How does a protein grip a surface where so much would be content in water? This site, on a helix-turn-helix protein from Clostridiaceae, offered asparagines and glutamines, positive lysines and an arginine, and a few aromatic and aliphatic side chains among them. A nanobody had to cover the greasy parts while replacing the hydrogen bonds to any water it displaced. All structures and binding effects described here were computed, and none was measured.

The target sequence was: MVLVANTNEFNKLKKELGLNYSQLAQKIGVSRTQLWRVLNQQCVPGEQFITGFKIAFPNCEFEKFFLLQTLQQSDTQSTA

The starting nanobody was: EVQLVESGGGLVQPGRSLTLSCAASGFTSGISLMTWYRQAPGKQRELVAFITSDDADYADSVKGRFTISRDNAKNSIYLQMNSLRPEDTALYYCAASVFSPTNPGIITRYWGQGTQVTVSS

The predicted pose of the binder on its target:
């Protein structure tokens, strides 16, 4: 399993703060392109993303914003 | 059995429109995210658009020309592609992230096979 963003919760946070995705990326300390890839679950959120999230949003519960992804039941085997 | 099936691809002239569909079946729980990707020959796969229950967004290269929409009754998403350009030529995929019915902290991601879009004179 791999860690991925809970996209819906990030979208809710963005809307509550009145931000667009570029401004959200700036608050986390990542590029708009990196945020885009993380929120589309194309890549695992790295240390920069997670640290930046925790610094920018210290009162947000981690388990609400990050999920564990299984691959389609055979996908982890296909990478071997 | 979970399946994603894309359709609606084809050969079109520049400036024309196409609508892609992605039909999802076999899901027993909520879909958290649906995404369109595309990949042209010799290029990296790129994100085109995504849709959640609350929002949709687009890659800068397609913003203003493409619109993603969702029909929850049919478990389908659509990509309306207007003002098509030769650089939009690619194999278009959908993907879906689905919540585990028994563990809400877990998702599984499923992929379609793709539908070809070719924009050429």

In the starting model, the binder's CDR2 loop faced the target's Tyr21, Trp36 and nearby positive charges. CDR1 and the framework met target Asn40, and CDR3 ran alongside target Gln69.

Trial 1 made three CDR3 swaps: glutamine in place of Ser97, proline in place of Gly105 and lysine in place of Arg109. Ser97 had hydrogen-bonded to target Gln41, and Gly105 had paired backbones with target Leu68. Arg109 had bonded to the target's Gln41 and Asn40 backbone while resting against Gln69. With these swaps introduced, we saw tighter predicted binding, and this became the working design.

The binder shifted. Gln97 lay against target Gln41 and bonded to Thr7 and the Leu39 backbone, Pro105 rested on target Leu67, and Lys109 kept the Asn40 bond. Elsewhere, binder Thr35 gained a hydrogen bond to target Asn40 and binder Asp54 a salt bridge to target Lys15, while the binder's Leu33 and Phe50 lost some packing. Glutamine's reach and proline's stiffness may have helped, but their effects could not be separated.

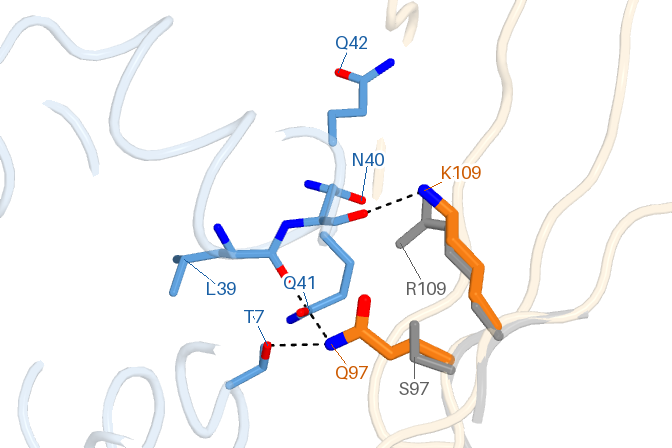
Lysine in place of Arg109 and glutamine in place of Ser97 near target Thr7, Leu39, Asn40 and Gln41, with the old binder overlaid on the new pose, old side chains gray, new ones orange and target residues blue. The close-ups each come from a single predicted structure, whose polar contacts are dashed; the description keeps to bonds found in a majority of the models.

Trial 2 put leucine in place of Asp55 in CDR2, with tyrosine in place of Phe99 and valine in place of Ile106 in CDR3. On the target, the old residues had respectively formed a salt bridge with Lys14, leaned on Asn6 and grazed Gln69. Swapped into the working design, these changes severely impaired predicted binding. No reliable complex emerged, though losing the charge pair was one plausible cost.

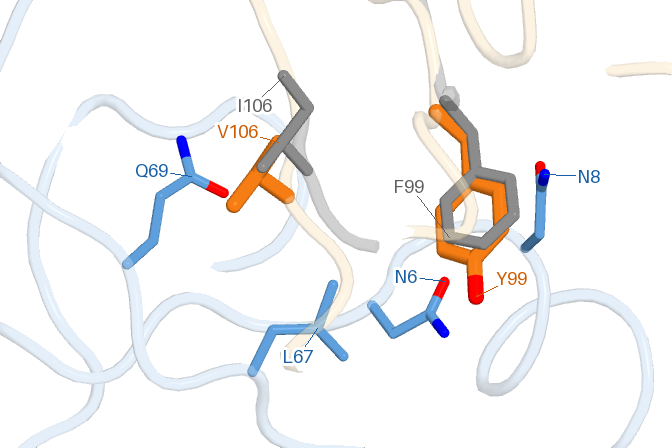
Tyrosine in place of Phe99 and valine in place of Ile106, overlaid on the earlier pose near target Asn6 and Gln69.

Trial 3 placed glutamine in place of both Thr52 and Asp54 in CDR2, and tryptophan in place of Pro105. Thr52 had brushed target Asn11 and Tyr21, Asp54 had paired with target Lys15, and Pro105 had covered target Leu67. The predicted effect was strongly unfavorable, and the binder's position became uncertain. Lost charge or added bulk could have been responsible.

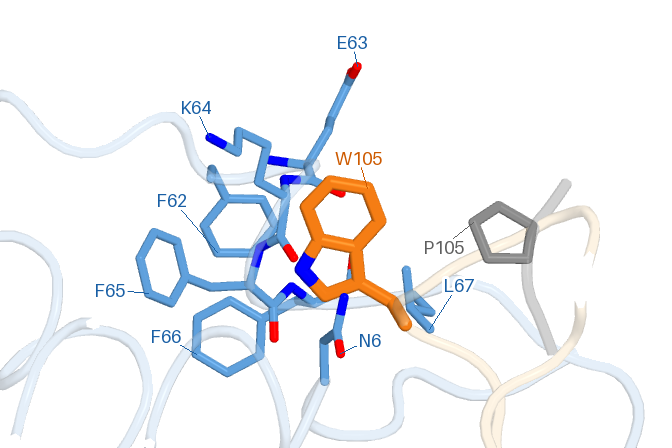
Tryptophan in place of Pro105, overlaid on the earlier pose near target Asn6 and Phe62 through Leu67.

Trial 4 tried glutamate in place of Asp57, a CDR2 residue that touched the target's Tyr21 and Trp36, hydrogen-bonded to that tryptophan and formed a salt bridge with Arg32. The prediction flagged a possible affinity loss. Glutamate kept the aromatic contacts but lost the hydrogen bond and the bridge, and binder Asp54 packed less against target Lys15. Since the charge was unchanged, the extra methylene probably carried the carboxylate out of position.

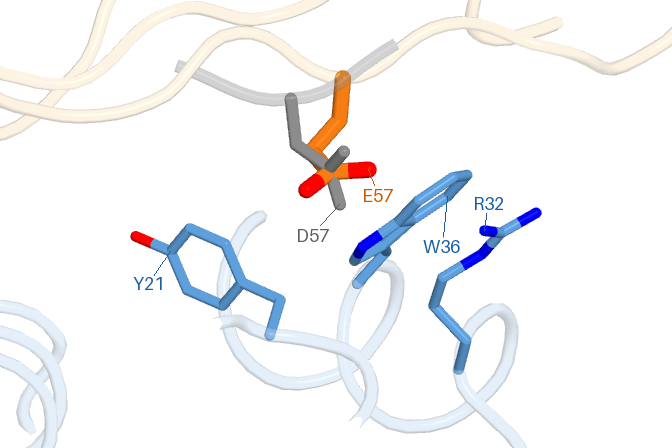
Glutamate in place of Asp57 beside target Tyr21, Arg32 and Trp36.

Trial 5 put serine in place of Ile107, which lay in CDR3 against target Gln41 and Leu67 and bonded through its backbone to Gln69. With serine there, we saw much looser predicted binding. The backbone bond survived, serine bonded to target Gln41, and binder Phe99 reached target Leu67. Those gains apparently could not repay the loss of isoleucine's hydrophobic packing.

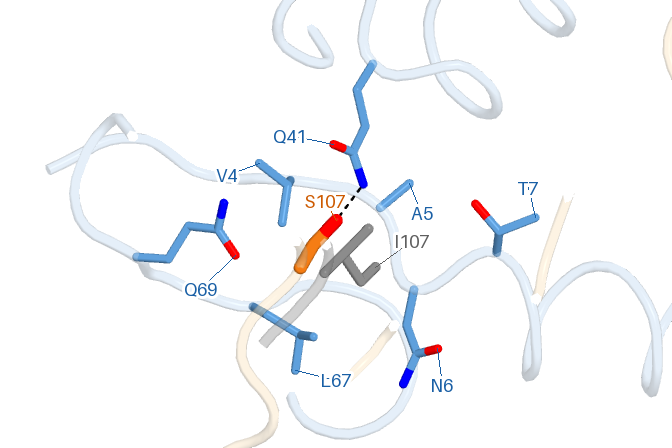
Serine in place of Ile107 near target Gln41, Leu67 and Gln69.

Trial 6 combined leucine in place of Phe99, phenylalanine in place of Ile107 and aspartate in place of Lys109. Their target partners had included Asn6, Gln41 and the Asn40 backbone, respectively. In the working design, these swaps sharply weakened modelled binding and left no dependable pose. Aspartate cannot donate a hydrogen bond to a backbone carbonyl as lysine can, and a ring may have fitted poorly at binder position 107.

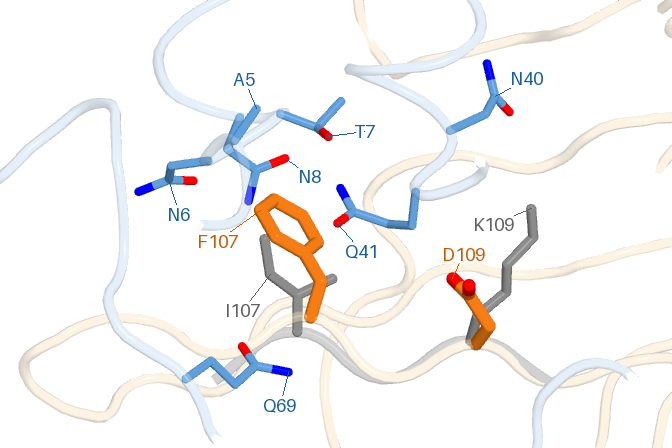
Phenylalanine in place of Ile107 and aspartate in place of Lys109, overlaid on the earlier pose near target Asn40, Gln41 and Gln69.

Trial 7 tested tyrosine in place of Phe50, the CDR2 ring nestled against target Tyr21 and Trp36. The computed result was highly unfavorable, with no clear docking arrangement. Only a hydroxyl had been added, which suggested that this aromatic cluster lacked either room or a partner for it.

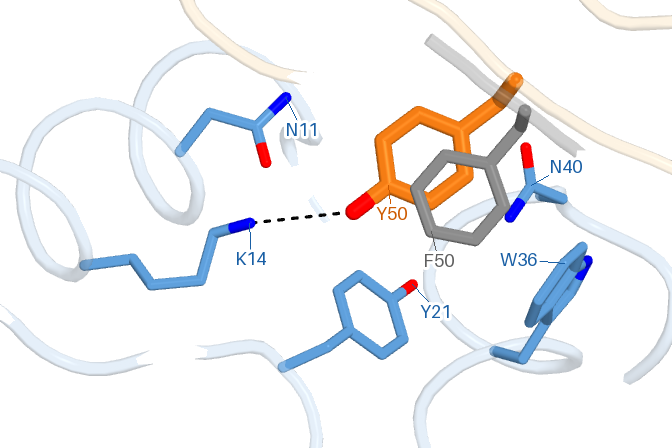
Tyrosine in place of Phe50 near target Tyr21, Trp36 and Asn40.

Trial 8 put asparagine in place of Thr35, the CDR1 residue hydrogen-bonded to target Asn40. It was flagged for a possible large drop in predicted affinity, and the binder could not be placed reliably. Both side chains are polar, so threonine's shorter reach or branched shape probably mattered.

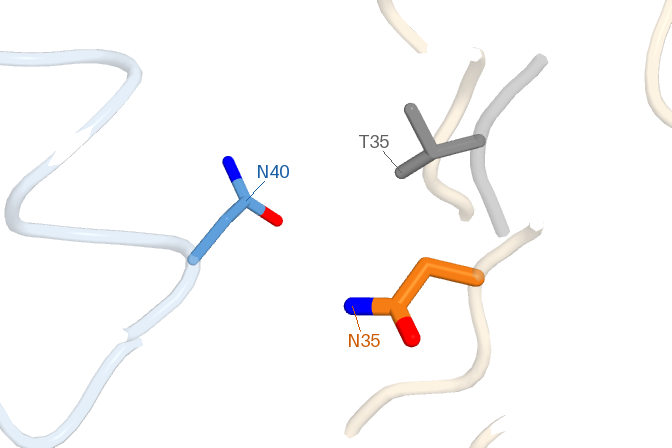
Asparagine in place of Thr35 beside target Asn40.

Trial 9 used tyrosine in place of both Phe50 and Phe99, with aspartate in place of Lys109. Phe50 had met the target's aromatic pair, Phe99 its Asn6, and Lys109 its Asn40 backbone. Once these went in, predicted binding was far looser, with no settled pose. The swap at binder position 50 had already been damaging alone, so little could be inferred about its companions.

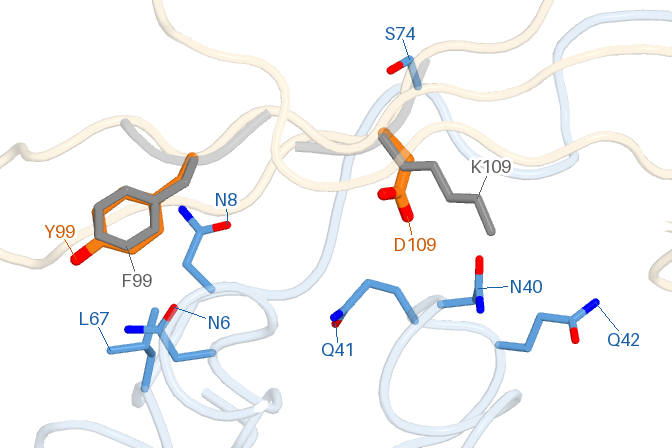
Aspartate in place of Lys109 and tyrosine in place of Phe99, overlaid on the earlier pose near target Asn6 and Asn40.

Trial 10 tried isoleucine in place of Ser32, a CDR1 residue that only skimmed target Asn8. Added to the working design, the swap boosted predicted binding and was carried forward. Isoleucine settled against target Thr7 and Asn8, probably filling space that serine left open. Even polar residues offer carbon surfaces to pack against.

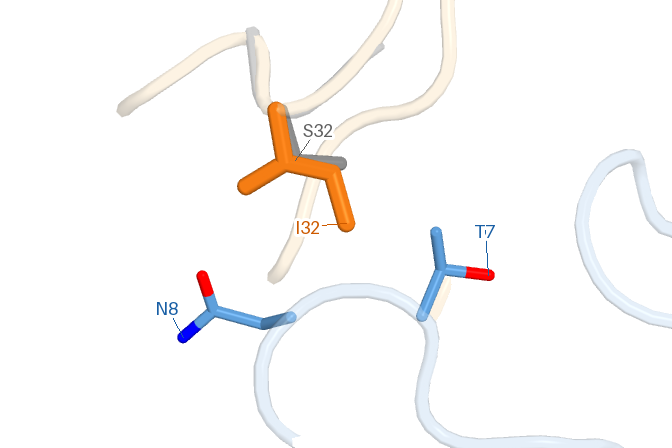
Isoleucine in place of Ser32 beside target Thr7 and Asn8.

Trial 11 brought phenylalanine in place of both Asp57 and Pro105, and threonine in place of Ile106. Asp57 had held target Arg32 and Trp36, while the other two rested on target Leu67 and Gln69. For this target, the set was predicted to be very unfavorable. No trustworthy pose remained, but phenylalanine could not have made aspartate's polar bonds, a likely part of the cost.

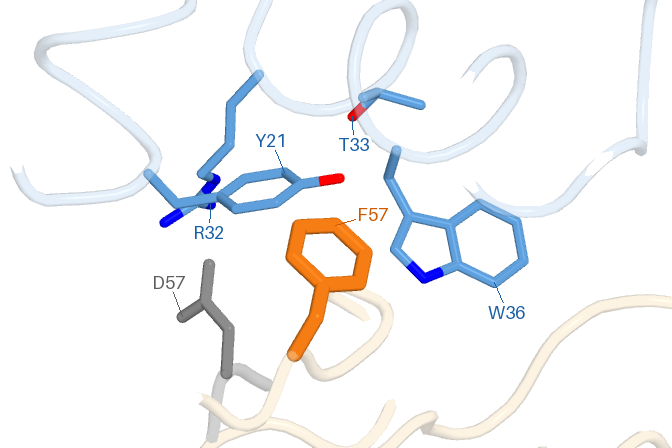
Phenylalanine in place of Asp57 near target Tyr21, Arg32 and Trp36.

Trial 12 put valine in place of Ile32, asparagine in place of Asp54 and leucine in place of Pro105. Ile32 had covered target Thr7 and Asn8, Asp54 had paired with target Lys15, and Pro105 had touched target Leu67. The prediction warned of a possible steep affinity loss and gave no firm pose. Reduced packing, lost charge and a more flexible loop were all candidate causes.

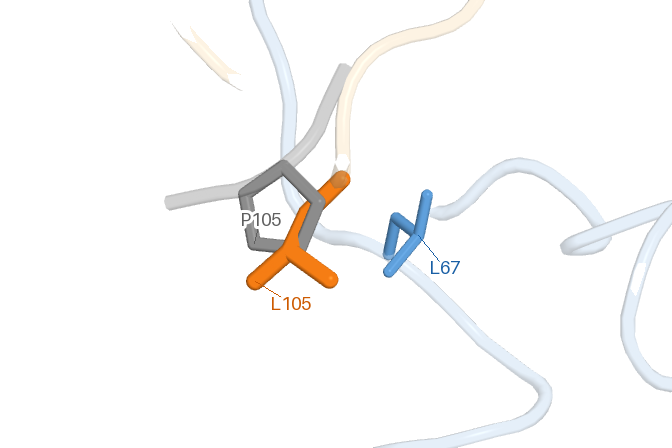
Leucine in place of Pro105, overlaid on the earlier pose beside target Leu67.

Trial 13 joined lysine in place of Leu33, tyrosine in place of Asp57 and asparagine in place of Lys109. Leu33, in CDR1, had grazed target Thr7 and Asn40, Asp57 had bonded to target Arg32 and Trp36, and Lys109 to the target's Asn40 backbone. With these introduced, we saw much weaker modelled binding and no reliable placement. Removing the acid beside target Arg32 may again have contributed.

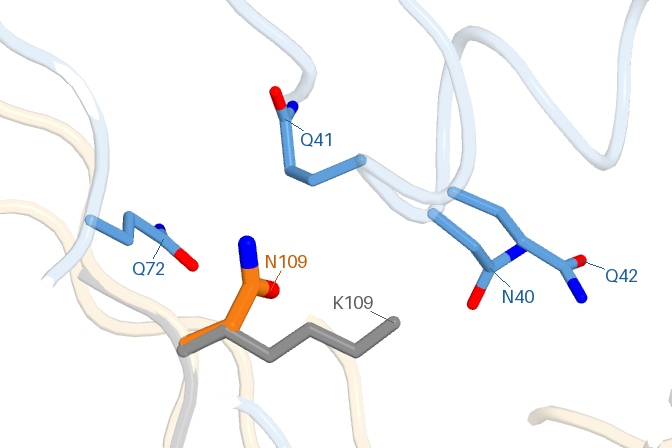
Asparagine in place of Lys109, overlaid on the earlier pose near target Asn40, Gln41 and Gln42.

Trial 14 tested threonine in place of Ile32, histidine in place of Ile107 and asparagine in place of Lys109. Ile32 had touched target Thr7 and Asn8, Ile107 had lain against target Asn6, Gln41 and Leu67, and Lys109 had bonded to the target's Asn40 backbone. Swapped into the working design, they greatly impaired predicted binding.

Yet threonine kept its packing and added a hydrogen bond to target Asn8, histidine bonded to target Gln69 and the Thr7 backbone, and asparagine retained lysine's bond. Histidine did lose target Leu67. The binder's Gln97 and Arg45 also gave up contacts, while its Tyr37 gained packing on target Gln42. The new hydrogen bonds perhaps failed to pay for stripping water from the polar groups.

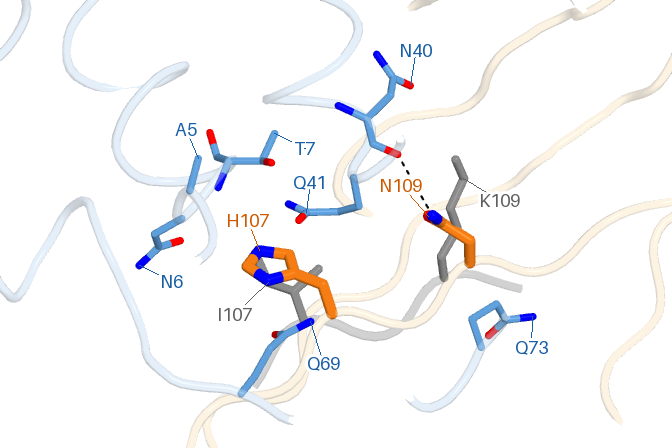
Histidine in place of Ile107 and asparagine in place of Lys109 near target Thr7, Asn40, Gln41 and Gln69.

Trial 15 put glutamate in place of Pro105, which sat against target Leu67. The computed effect was strongly unfavorable, leaving the pose unresolved. A flexible, charged residue was probably a poor substitute for a compact ring that restrained the loop beside a greasy side chain.

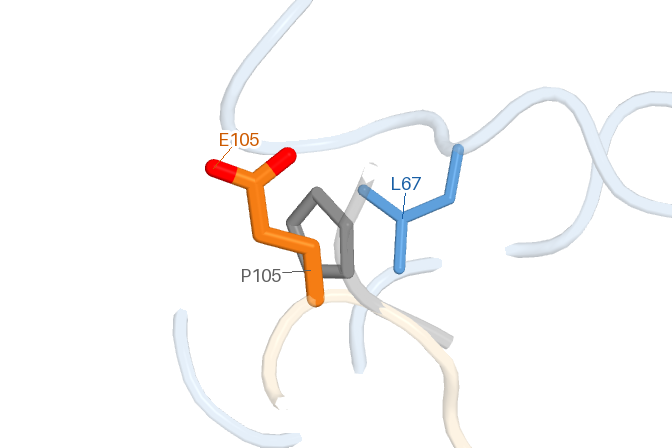
Glutamate in place of Pro105, overlaid on the earlier pose beside target Leu67.

Trial 16 combined phenylalanine in place of Tyr58, tryptophan in place of Phe99 and arginine in place of Ile107. Tyr58, in CDR2, had bonded through its backbone to target Arg32. Both others had touched target Asn6, with Ile107 also reaching Gln41 and Leu67. The set drew a flag for a possible major loss of predicted affinity, with no credible pose. The larger CDR3 side chains may have crowded the interface.

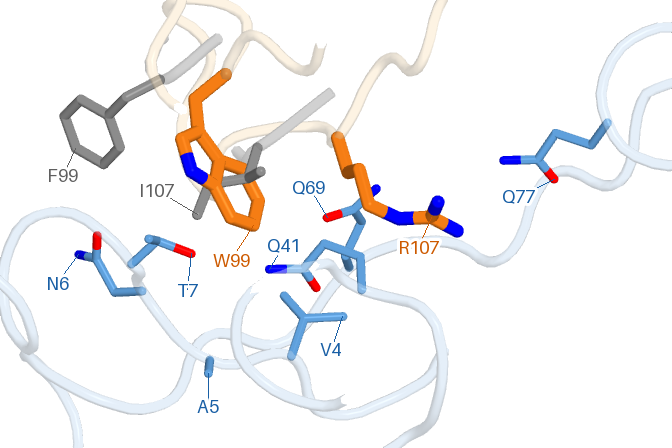
Arginine in place of Ile107 and tryptophan in place of Phe99 near target Asn6, Gln41 and Gln69.

Trial 17 used threonine in place of Leu33, arginine in place of Asp54 and phenylalanine in place of Ile106. On the target, the originals had respectively brushed Thr7 and Asn40, paired with Lys15 and leaned on Gln69. After these swaps, predicted binding was far looser and the arrangement uncertain. Repulsion between the new arginine and target Lys15 was a plausible contributor.

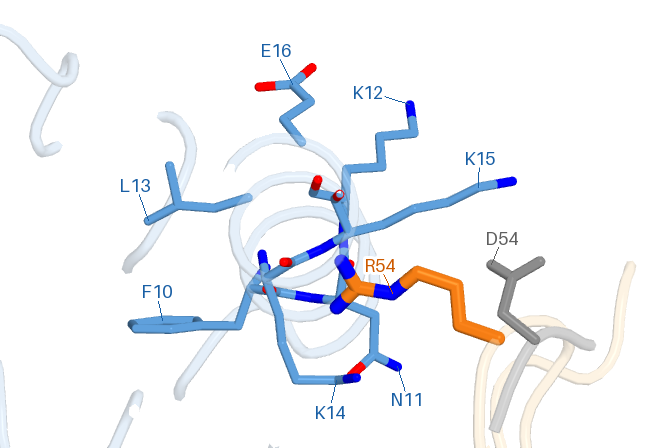
Arginine in place of Asp54, overlaid on the earlier pose near target Asn11, Lys14 and Lys15.

Trial 18 put methionine in place of Leu33, leucine in place of Phe99 and isoleucine in place of Thr108. Leu33 had skimmed target Thr7 and Asn40, Phe99 had rested on target Asn6, and Thr108, in CDR3, had scarcely reached target Gln72. In the working design, the swaps improved predicted binding, and all were kept.

Met33 now pressed against target Thr7 and Leu99 against target Asn8, while Ile108 made no lasting contact. Binder Tyr37 gained packing on target Gln42, although the binder's Arg45, Gln97 and Ile107 lost some contact. A closer fit around target Thr7 and Asn8 may explain the gain, but no swap was isolated, and the contacts suggested no role for Ile108.

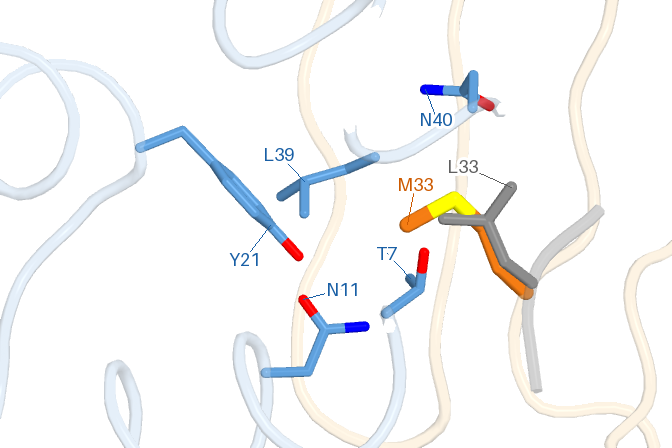
Methionine in place of Leu33 near target Thr7, Leu39 and Asn40.

Trial 19 tried asparagine in place of Met33, leucine in place of Asp57 and tryptophan in place of Pro105. Met33 had touched target Thr7, Asp57 had engaged target Tyr21, Arg32 and Trp36, and Pro105 had covered target Leu67. The prediction was heavily unfavorable, with no dependable complex. Leucine resembles aspartate in outline but lacks its charge, which may have compounded the other changes.

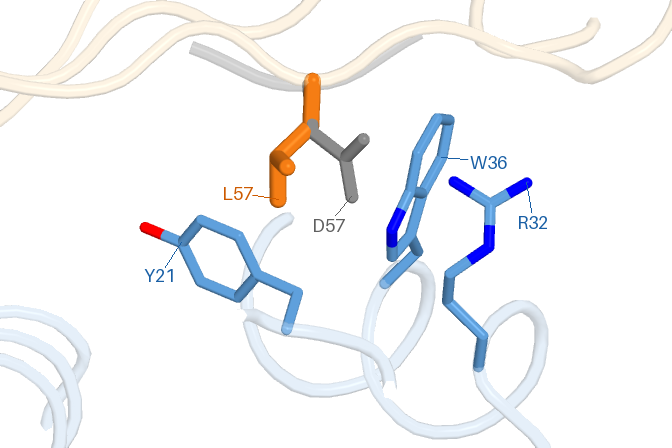
Leucine in place of Asp57, overlaid on the earlier pose near target Tyr21, Arg32 and Trp36.

The best design overall was the working design from trial 18, predicted to bind far better than the start and modelled with a confident interface. It had acquired Ile32, Met33, Gln97, Leu99, Pro105, Ile108 and Lys109.

Its sequence was: EVQLVESGGGLVQPGRSLTLSCAASGFTSGIIMMTWYRQAPGKQRELVAFITSDDADYADSVKGRFTISRDNAKNSIYLQMNSLRPEDTALYYCAAQVLSPTNPPIIIKYWGQGTQVTVSS

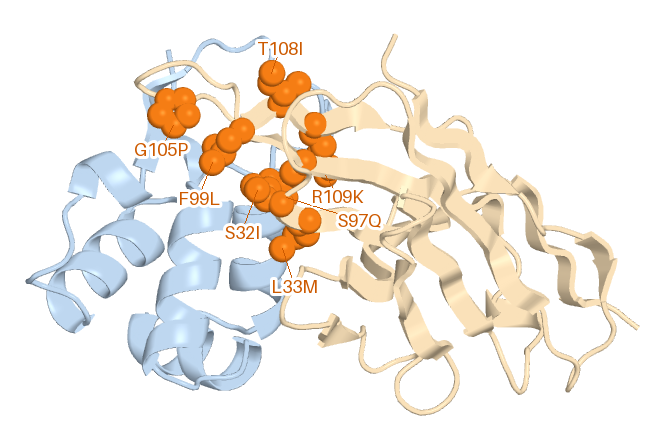
The whole final complex, with the target pale blue, the binder pale orange and side chains that differ from the start shown as orange spheres.

So what did this target want? The predictions favored acids at binder positions 54, 55 and 57, facing target Lys15, Lys14 and Arg32, with the clearest evidence for a short aspartate at 57. They favored phenylalanine at binder position 50 against target Tyr21 and Trp36, and threonine at 35 beside target Asn40. Nonpolar packing was best supplied by the binder's Ile32 on target Thr7 and Asn8, its Pro105 on target Leu67 and its Ile107 on target Gln41. The binder's Met33 and Leu99, and its hydrogen-bond donors Gln97 and Lys109, were supported only as parts of combinations.

The predictions argued against lengthening Asp57, adding a hydroxyl to Phe50, putting an amide in place of Thr35, or trading the packing of Pro105 or Ile107 for polarity. Combinations that removed the CDR2 acids or added bulk at binder positions 105 and 107 also fared badly. Polar as this surface was, the models preferred close nonpolar packing around well-placed charges and hydrogen bonds.